Side-chain swaps in a nanobody against a Pseudomonas DUF1652 protein

The target is a DUF1652 domain-containing protein from Pseudomonas, with the sequence: MPAGELVRQLEAAFLPWLCRCQITHEDALVMRISDPANGDVLLQILGKPRASLSTTADLQRFVLQLRQELHEQVRLGEIRPGA

The starting nanobody, numbered sequentially along its chain, is: QVQLQESGGGLVQPGSSLRLSCAASGFSFNSRNMHWVRQAPGKGPEWVSIITAENGATNYATSVKGRFSISRDNPSKTLYLQMNSLRPEDSAVYYCARDKVITIGRYPPGNEPAYRGQGTQVTVSS

Backbone model:
Amino acid sequence: MPAGELVRQLEAAFLPWLCRCQITHEDALVMRISDPANGDVLLQILGKPRASLSTTADLQRFVLQLRQELHEQVRLGEIRPGA
Amino acid sequence: QVQLQESGGGLVQPGSSLRLSCAASGFSFNSRNMHWVRQAPGKGPEWVSIITAENGATNYATSVKGRFSISRDNPSKTLYLQMNSLRPEDSAVYYCARDKVITIGRYPPGNEPAYRGQGTQVTVSS
């Protein structure tokens, strides 16, 4: 999956939480998910090879995993509800 | 509330081994990277080690690499630090700590973990 399309899909995948991401010159994903109401960073990716997200299925599985983790933090009262 | 309680410290001679434990509660232990940090008298905190939640990957400060081993037992919500070949410069209060932000991927040195316990004293002296 091209880097620009990967970034676009990831930045749309976590609404209403704000996701900003980029691909480094080493071809790795750097990403932050934050609460738009107060700017708190809720989750970050500090370097994941883009090759590990090469298919739509890989991307969907990754997004679901991250959303599950964020929802567990909502359940525990560590972050406020988003979606 | 996040609670971390370190234990296992003590007074030992150079070359000895110690195993530190950290009991965790009040958060999802399985989902958080965990760290050991130490602070010697009159010095700022020094990061020692990390173990990731994702795949149990570990990393160490160069000063302890090859001598210290971090591990975790998720069912018992316990973090460990095995310290071998202890030196006088390892004397410090040792704290376990949790990431404030869910962090996946590389963990560069110098990140500041949050939510430390009260610490356990390790003293290495002849």

All structures and binding outcomes described here are computed predictions rather than measurements.

The first mutant changes the nanobody's serine 31 to leucine, glutamate 54 to glutamine, asparagine 55 to glycine and proline 113 to leucine, and ranks worse than the start. Only Ser31, in CDR1, has steady contacts beforehand, hydrogen bonding to the target's helical residues Glu69 and Gln73. Leucine's side chain cannot make those bonds, but the mutant has no reliable placement and no single swap can be blamed.

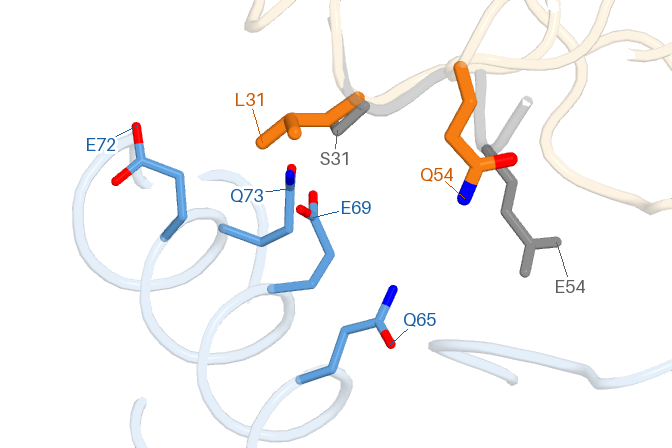
Serine 31 to leucine and glutamate 54 to glutamine are overlaid on the earlier pose, old side chains gray and new orange, with target Glu69 and Gln73 in blue. Only one of the repeated predictions is pictured each time, with dashes for its possible hydrogen bonds; a bond that most other predictions lack is treated as absent in the text.

Changing isoleucine 102 to serine, in CDR3, is expected to hurt. Ile102 lies against target Leu43, Glu69 and Gln73 while its backbone pairs with Gln44 on a target strand. Small, polar serine probably cannot fill that space, and the complex becomes uncertain.

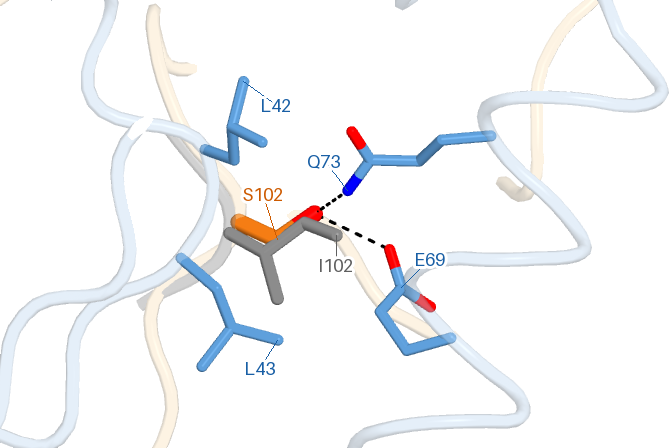
Isoleucine 102 to serine is shown beside target Leu43, Glu69 and Gln73.

Changing isoleucine 102 to leucine is favored by the calculation, and this mutant becomes the current lead. Leu102 keeps the backbone bond and the packing against target Leu43 and Glu69, though not Gln73. No added contact explains the gain; branching farther from the backbone may simply fit more comfortably.

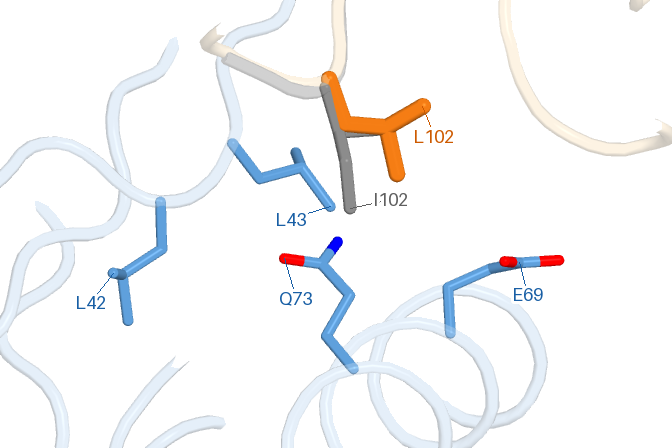
Isoleucine 102 to leucine is shown beside target Leu43, Glu69 and Gln73.

Together, serine 28 to glycine, serine 31 to phenylalanine, leucine 102 to phenylalanine and arginine 106 to tryptophan rank about level with the current lead and are not kept. Phe102 additionally reaches target Leu66, while Phe31 loses the hydrogen bond to target Glu69. Binder Arg32 moves its salt bridge from target Glu78 to Glu69, and binder Glu54 and Tyr107 engage target Lys48 and Leu46, respectively. Gains and losses may cancel.

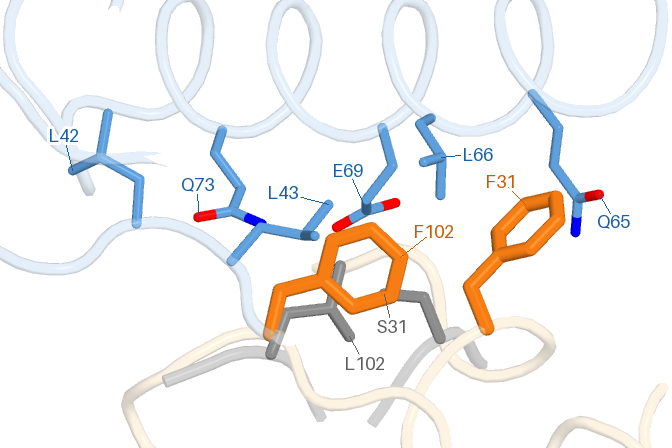
Leucine 102 and serine 31, each changed to phenylalanine, appear with target Leu43, Leu66 and Glu69.

Swapping arginine 32 to tyrosine is predicted to be very harmful. Arg32 links CDR1 to Glu78, in a target loop, through a salt bridge that neutral tyrosine cannot form. No dependable binding mode emerges, suggesting that the charge pair matters while the surrounding residues stay unchanged.

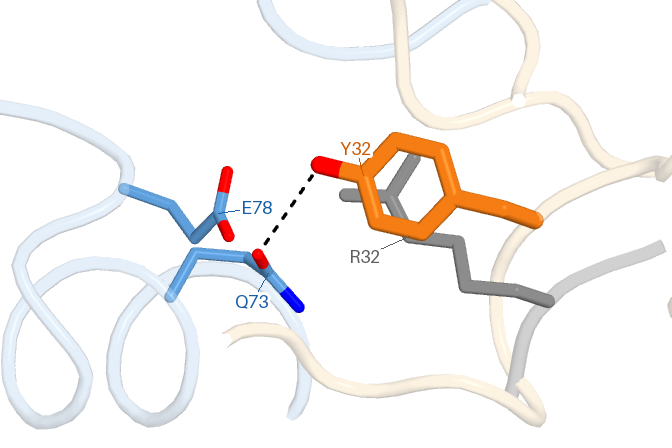
Arginine 32 to tyrosine is shown with target Gln73 and Glu78.

The swap of isoleucine 104 to methionine is predicted to be harmless, but no better, so Ile104 stays. Both residues form backbone hydrogen bonds with target Gln44 and Leu46 and rest against Ile45. The longer methionine also reaches target Leu66 without evident benefit, so either hydrophobic side chain seems adequate.

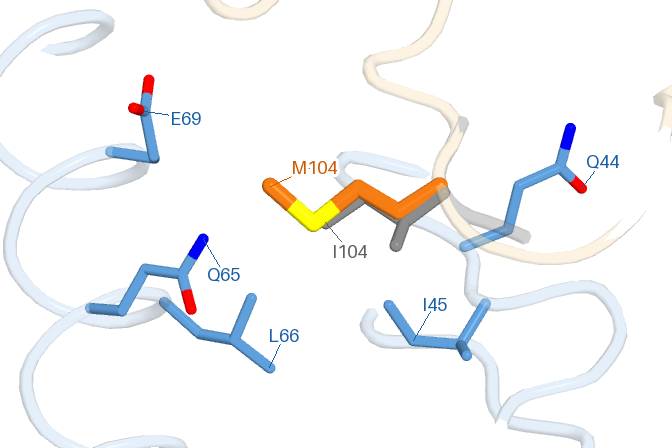
Isoleucine 104 to methionine appears with target Gln44, Ile45 and Leu66.

Pairing serine 31 to asparagine with arginine 32 to serine ranks far worse. The original residues hold target Glu69 by a hydrogen bond and Glu78 by a salt bridge. Asparagine could still donate a hydrogen bond, but serine lacks arginine's reach and charge, which may explain the poorly defined complex.

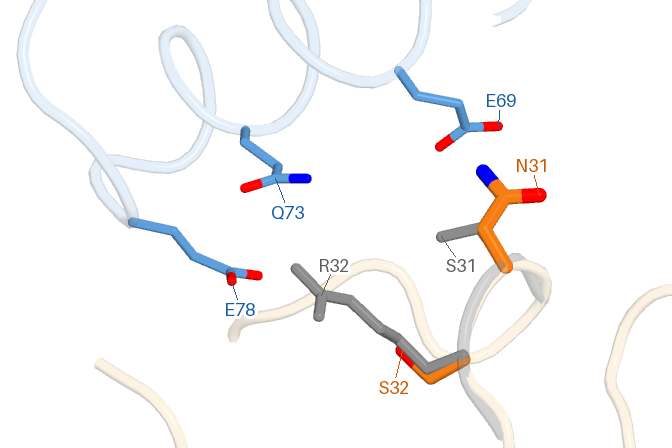
Serine 31 to asparagine and arginine 32 to serine are overlaid on the earlier pose near target Glu69 and Glu78.

The calculation strongly disfavors serine 31 to leucine combined with asparagine 55 to glycine. The hydroxyl that bonds to target Glu69 disappears, and the nanobody cannot be placed reliably. Binder Asn55 has no steady target contact, but glycine could loosen CDR2, so either swap may contribute.

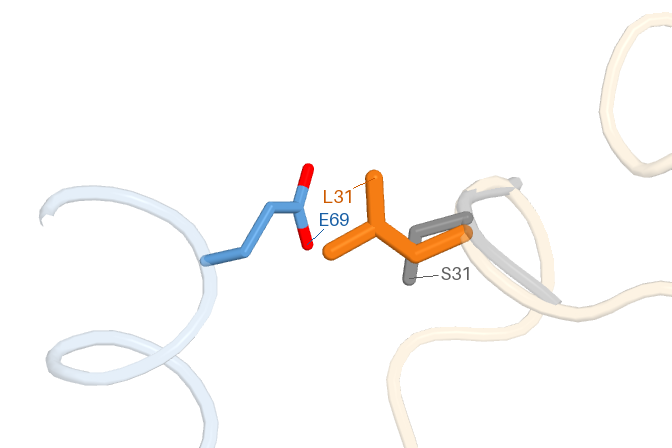
Serine 31 to leucine is overlaid on the earlier pose beside target Glu69.

Changing glycine 26 to histidine and isoleucine 104 to threonine is expected to hurt greatly. Binder Gly26 only grazes target Glu78, whereas Ile104 sits against target Ile45. Smaller, more polar threonine plausibly suits that surface less than isoleucine or methionine, although the mutant's geometry is uncertain and histidine may share responsibility.

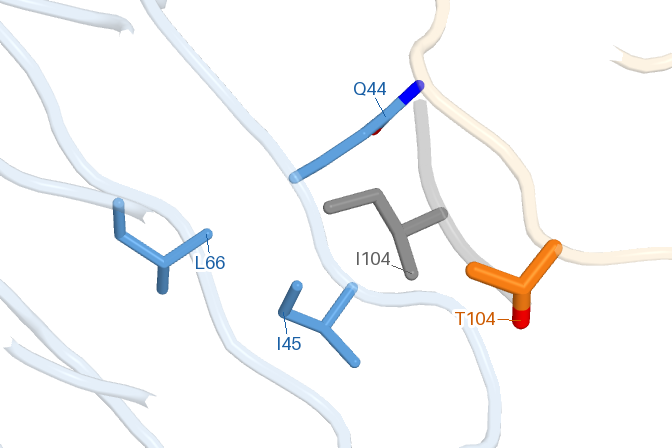
Isoleucine 104 to threonine is overlaid on the earlier pose near target Gln44, Ile45 and Leu66.

A mutant carrying threonine 103 to histidine and arginine 106 to serine ranks far worse. Thr103 hydrogen bonds to target Gln44 and fits against Gln44 and Leu46, while Arg106 merely brushes Leu46. The new contacts are unresolved, but losing compact, strand-favoring threonine seems the likelier cause.

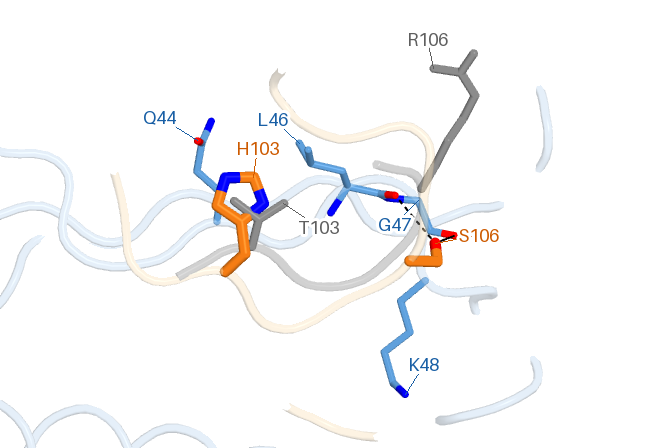
Threonine 103 to histidine and arginine 106 to serine appear with target Gln44 and Leu46.

Combining glycine 26 to serine, phenylalanine 27 to valine, leucine 102 to glycine and arginine 106 to histidine is strongly disfavored. Of the replaced residues, only Leu102 makes substantial contact. Glycine removes the side chain that meets target Leu43 and Glu69 and frees the backbone, possibly explaining why no convincing complex forms.

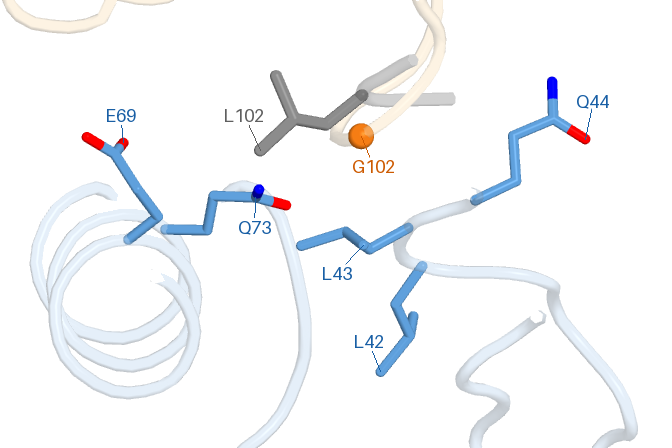
Leucine 102 to glycine is overlaid on the earlier pose near target Leu43, Gln44 and Glu69.

Changing arginine 106 to glycine and asparagine 111 to glutamate is expected to help, and both CDR3 swaps join Leu102 in the current lead. Position 106 skims target Leu46 before and after, and position 111 has no steady partner in either design. The contacts do not explain the improvement.

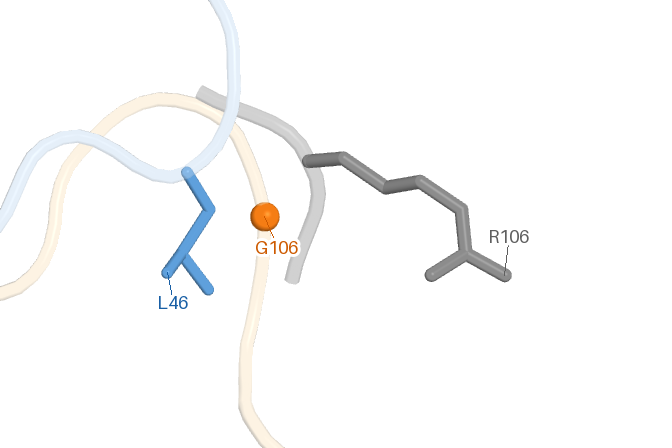
Arginine 106 to glycine is shown beside target Leu46.

The mutant with glycine 26 to arginine, serine 31 to valine, leucine 102 to valine and threonine 103 to isoleucine ranks far worse than this lead. It removes the hydroxyls that bond to target Glu69 and Gln44 and shortens the side chain against Leu43. These losses may add up, though no trustworthy model shows how.

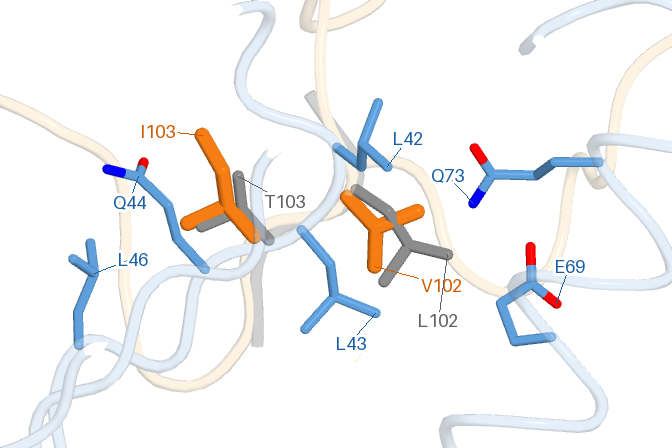
Leucine 102 to valine and threonine 103 to isoleucine appear with target Leu43, Gln44 and Leu46.

Swapping leucine 102 to glutamate and glycine 106 to methionine is predicted to be very harmful. In the lead's arrangement, Glu102 would put a negative charge against the target's nonpolar Leu43 and acidic Glu69. That mismatch could account for the uncertain docking better than the change at peripheral position 106.

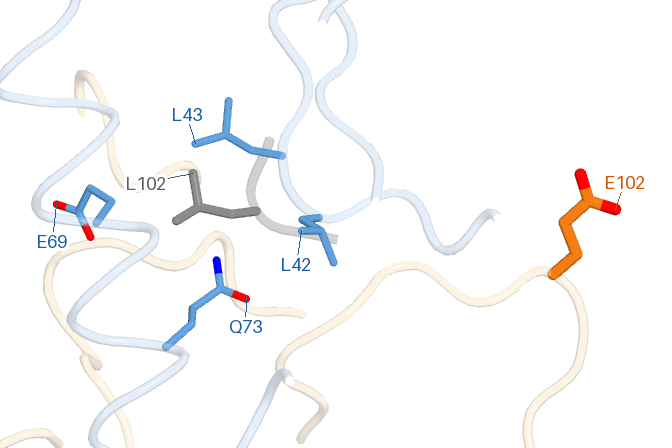
Leucine 102 to glutamate is overlaid on the earlier pose near target Leu43 and Glu69.

The calculation strongly disfavors threonine 103 to leucine with glycine 105 to arginine. Leucine cannot reproduce threonine's hydrogen bond to target Gln44, and arginine may be too bulky where Gly105 passes target Leu46 and Gly47. The mutant finds no clear binding mode to confirm either reading.

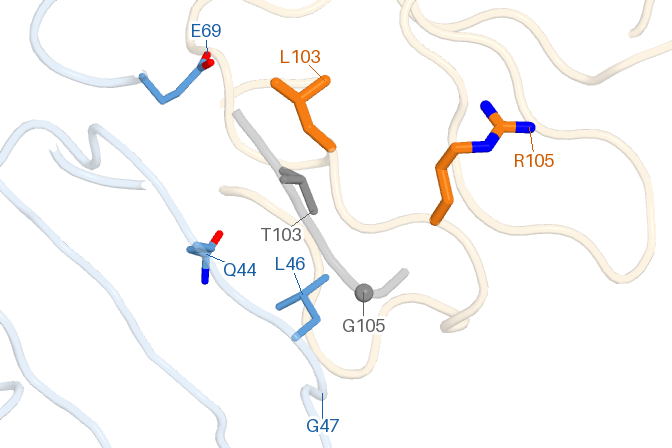
Threonine 103 to leucine and glycine 105 to arginine appear with target Gln44, Leu46 and Gly47.

Changing arginine 32 to tyrosine and leucine 102 to methionine ranks worse. Tyr32 replaces the salt bridge with glancing contacts to target Gln73 and Glu78. Met102 retains its backbone bond and target Leu43, exchanging Glu69 for Gln73. The lost charge pair, with little in return, is a plausible cause.

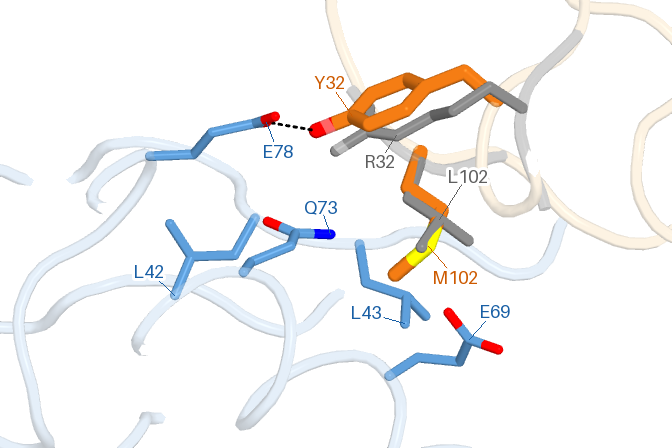
Arginine 32 to tyrosine and leucine 102 to methionine appear with target Leu43, Gln73 and Glu78.

Together, phenylalanine 27 to isoleucine and glycine 105 to lysine are expected to hurt greatly. Phe27 lightly touches target Leu76 and Glu78, and Gly105's contacts are equally slight, so they hardly explain the ill-defined complex. Both mutants with a long, positive residue at 105 fare badly, hinting that glycine's size or flexibility matters, although neither isolates it.

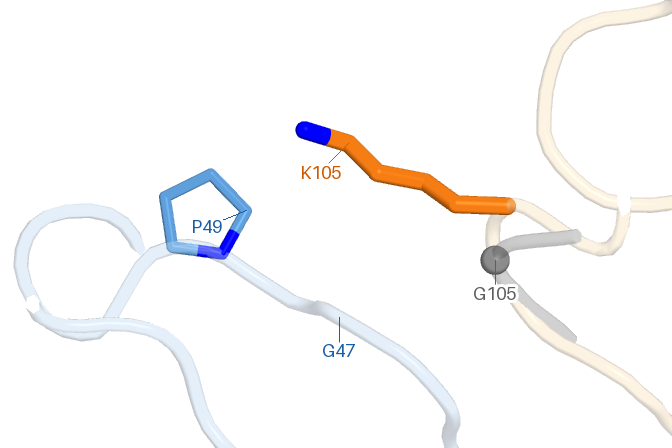
Glycine 105 to lysine is shown with target Gly47 and Pro49.

Swapping arginine 32 to asparagine and threonine 103 to asparagine ranks far worse. Asn32 cannot form the salt bridge to target Glu78, and Asn103, though polar, lacks the branched shape that threonine sets against target Gln44 and Leu46. Weakening both sites may be why the nanobody's position becomes doubtful.

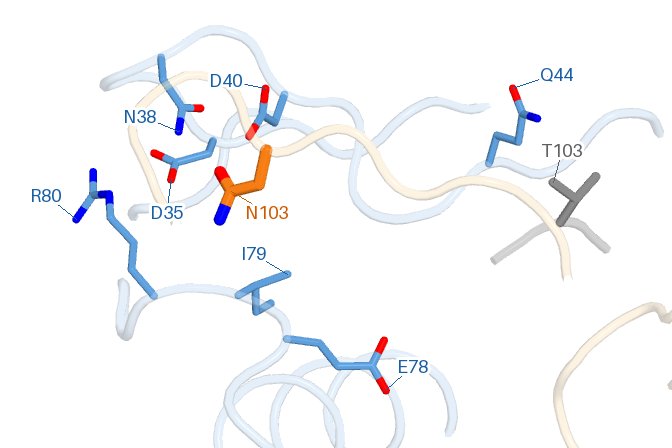
Threonine 103 to asparagine is overlaid on the earlier pose, with target residues including Asp40, Gln44 and Glu78.

Changing serine 31 to leucine, arginine 32 to tyrosine, alanine 53 to glycine and proline 113 to leucine is predicted to be helpful, and all four are kept. Leu31 lies against target Gln65 and Glu69, and Tyr32 both contacts and hydrogen bonds to Glu69. Gly53 and Leu113, like their predecessors, have no steady target contact.

The surroundings shift too. The backbones of binder Gly26 and Ser28 bond to target Gln73 and Glu69, respectively, and binder Val2 meets target Glu78. Binder Arg98 loses its salt bridge to Glu78, and Leu102 leaves Glu69. Since Leu31 and Tyr32 each appear in disfavored mutants, the gain probably depends on the combination reseating CDR1 against the helix.

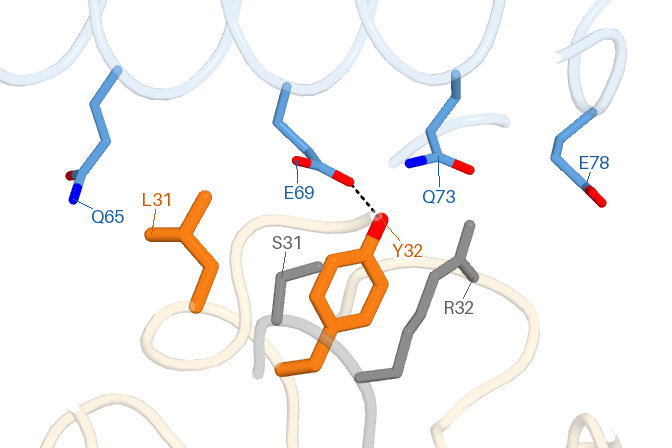
Arginine 32 to tyrosine and serine 31 to leucine appear with target Gln65, Glu69, Gln73 and Glu78.

This mutant is the best overall and ranks far better than the start, with moderate confidence in its predicted interface. It carries Leu31, Tyr32, Gly53, Leu102, Gly106, Glu111 and Leu113: QVQLQESGGGLVQPGSSLRLSCAASGFSFNLYNMHWVRQAPGKGPEWVSIITGENGATNYATSVKGRFSISRDNPSKTLYLQMNSLRPEDSAVYYCARDKVLTIGGYPPGEELAYRGQGTQVTVSS

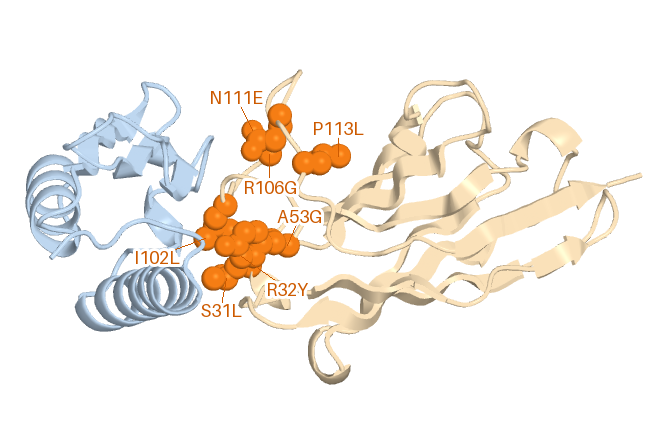
The whole complex shows the target in pale blue and the nanobody in pale orange, with side chains that differ from the start as orange spheres.

The predictions favor a binder whose CDR3 residues 101 to 104 run along the target strand, with backbone bonds to Gln44 and Leu46. Nonpolar Val101 covers target Val41 and Leu43, leucine is preferred at 102, Thr103 supplies a compact hydrogen-bonding side chain, and 104 accepts isoleucine or methionine. Serine at 102 is disfavored, as are combinations that put glycine or glutamate there, replace Thr103, make 104 polar or put a long, positive side chain at 105.

In CDR1, the predictions favor Leu31 and Tyr32 together against the target helix at Gln65 and Glu69, tested only alongside Gly53 and Leu113. Outside that combination, they favor keeping Arg32 for target Glu78. Complementary charges complete the best modelled interface, with binder Glu54 facing target Lys48 and binder Arg116 facing target Glu78.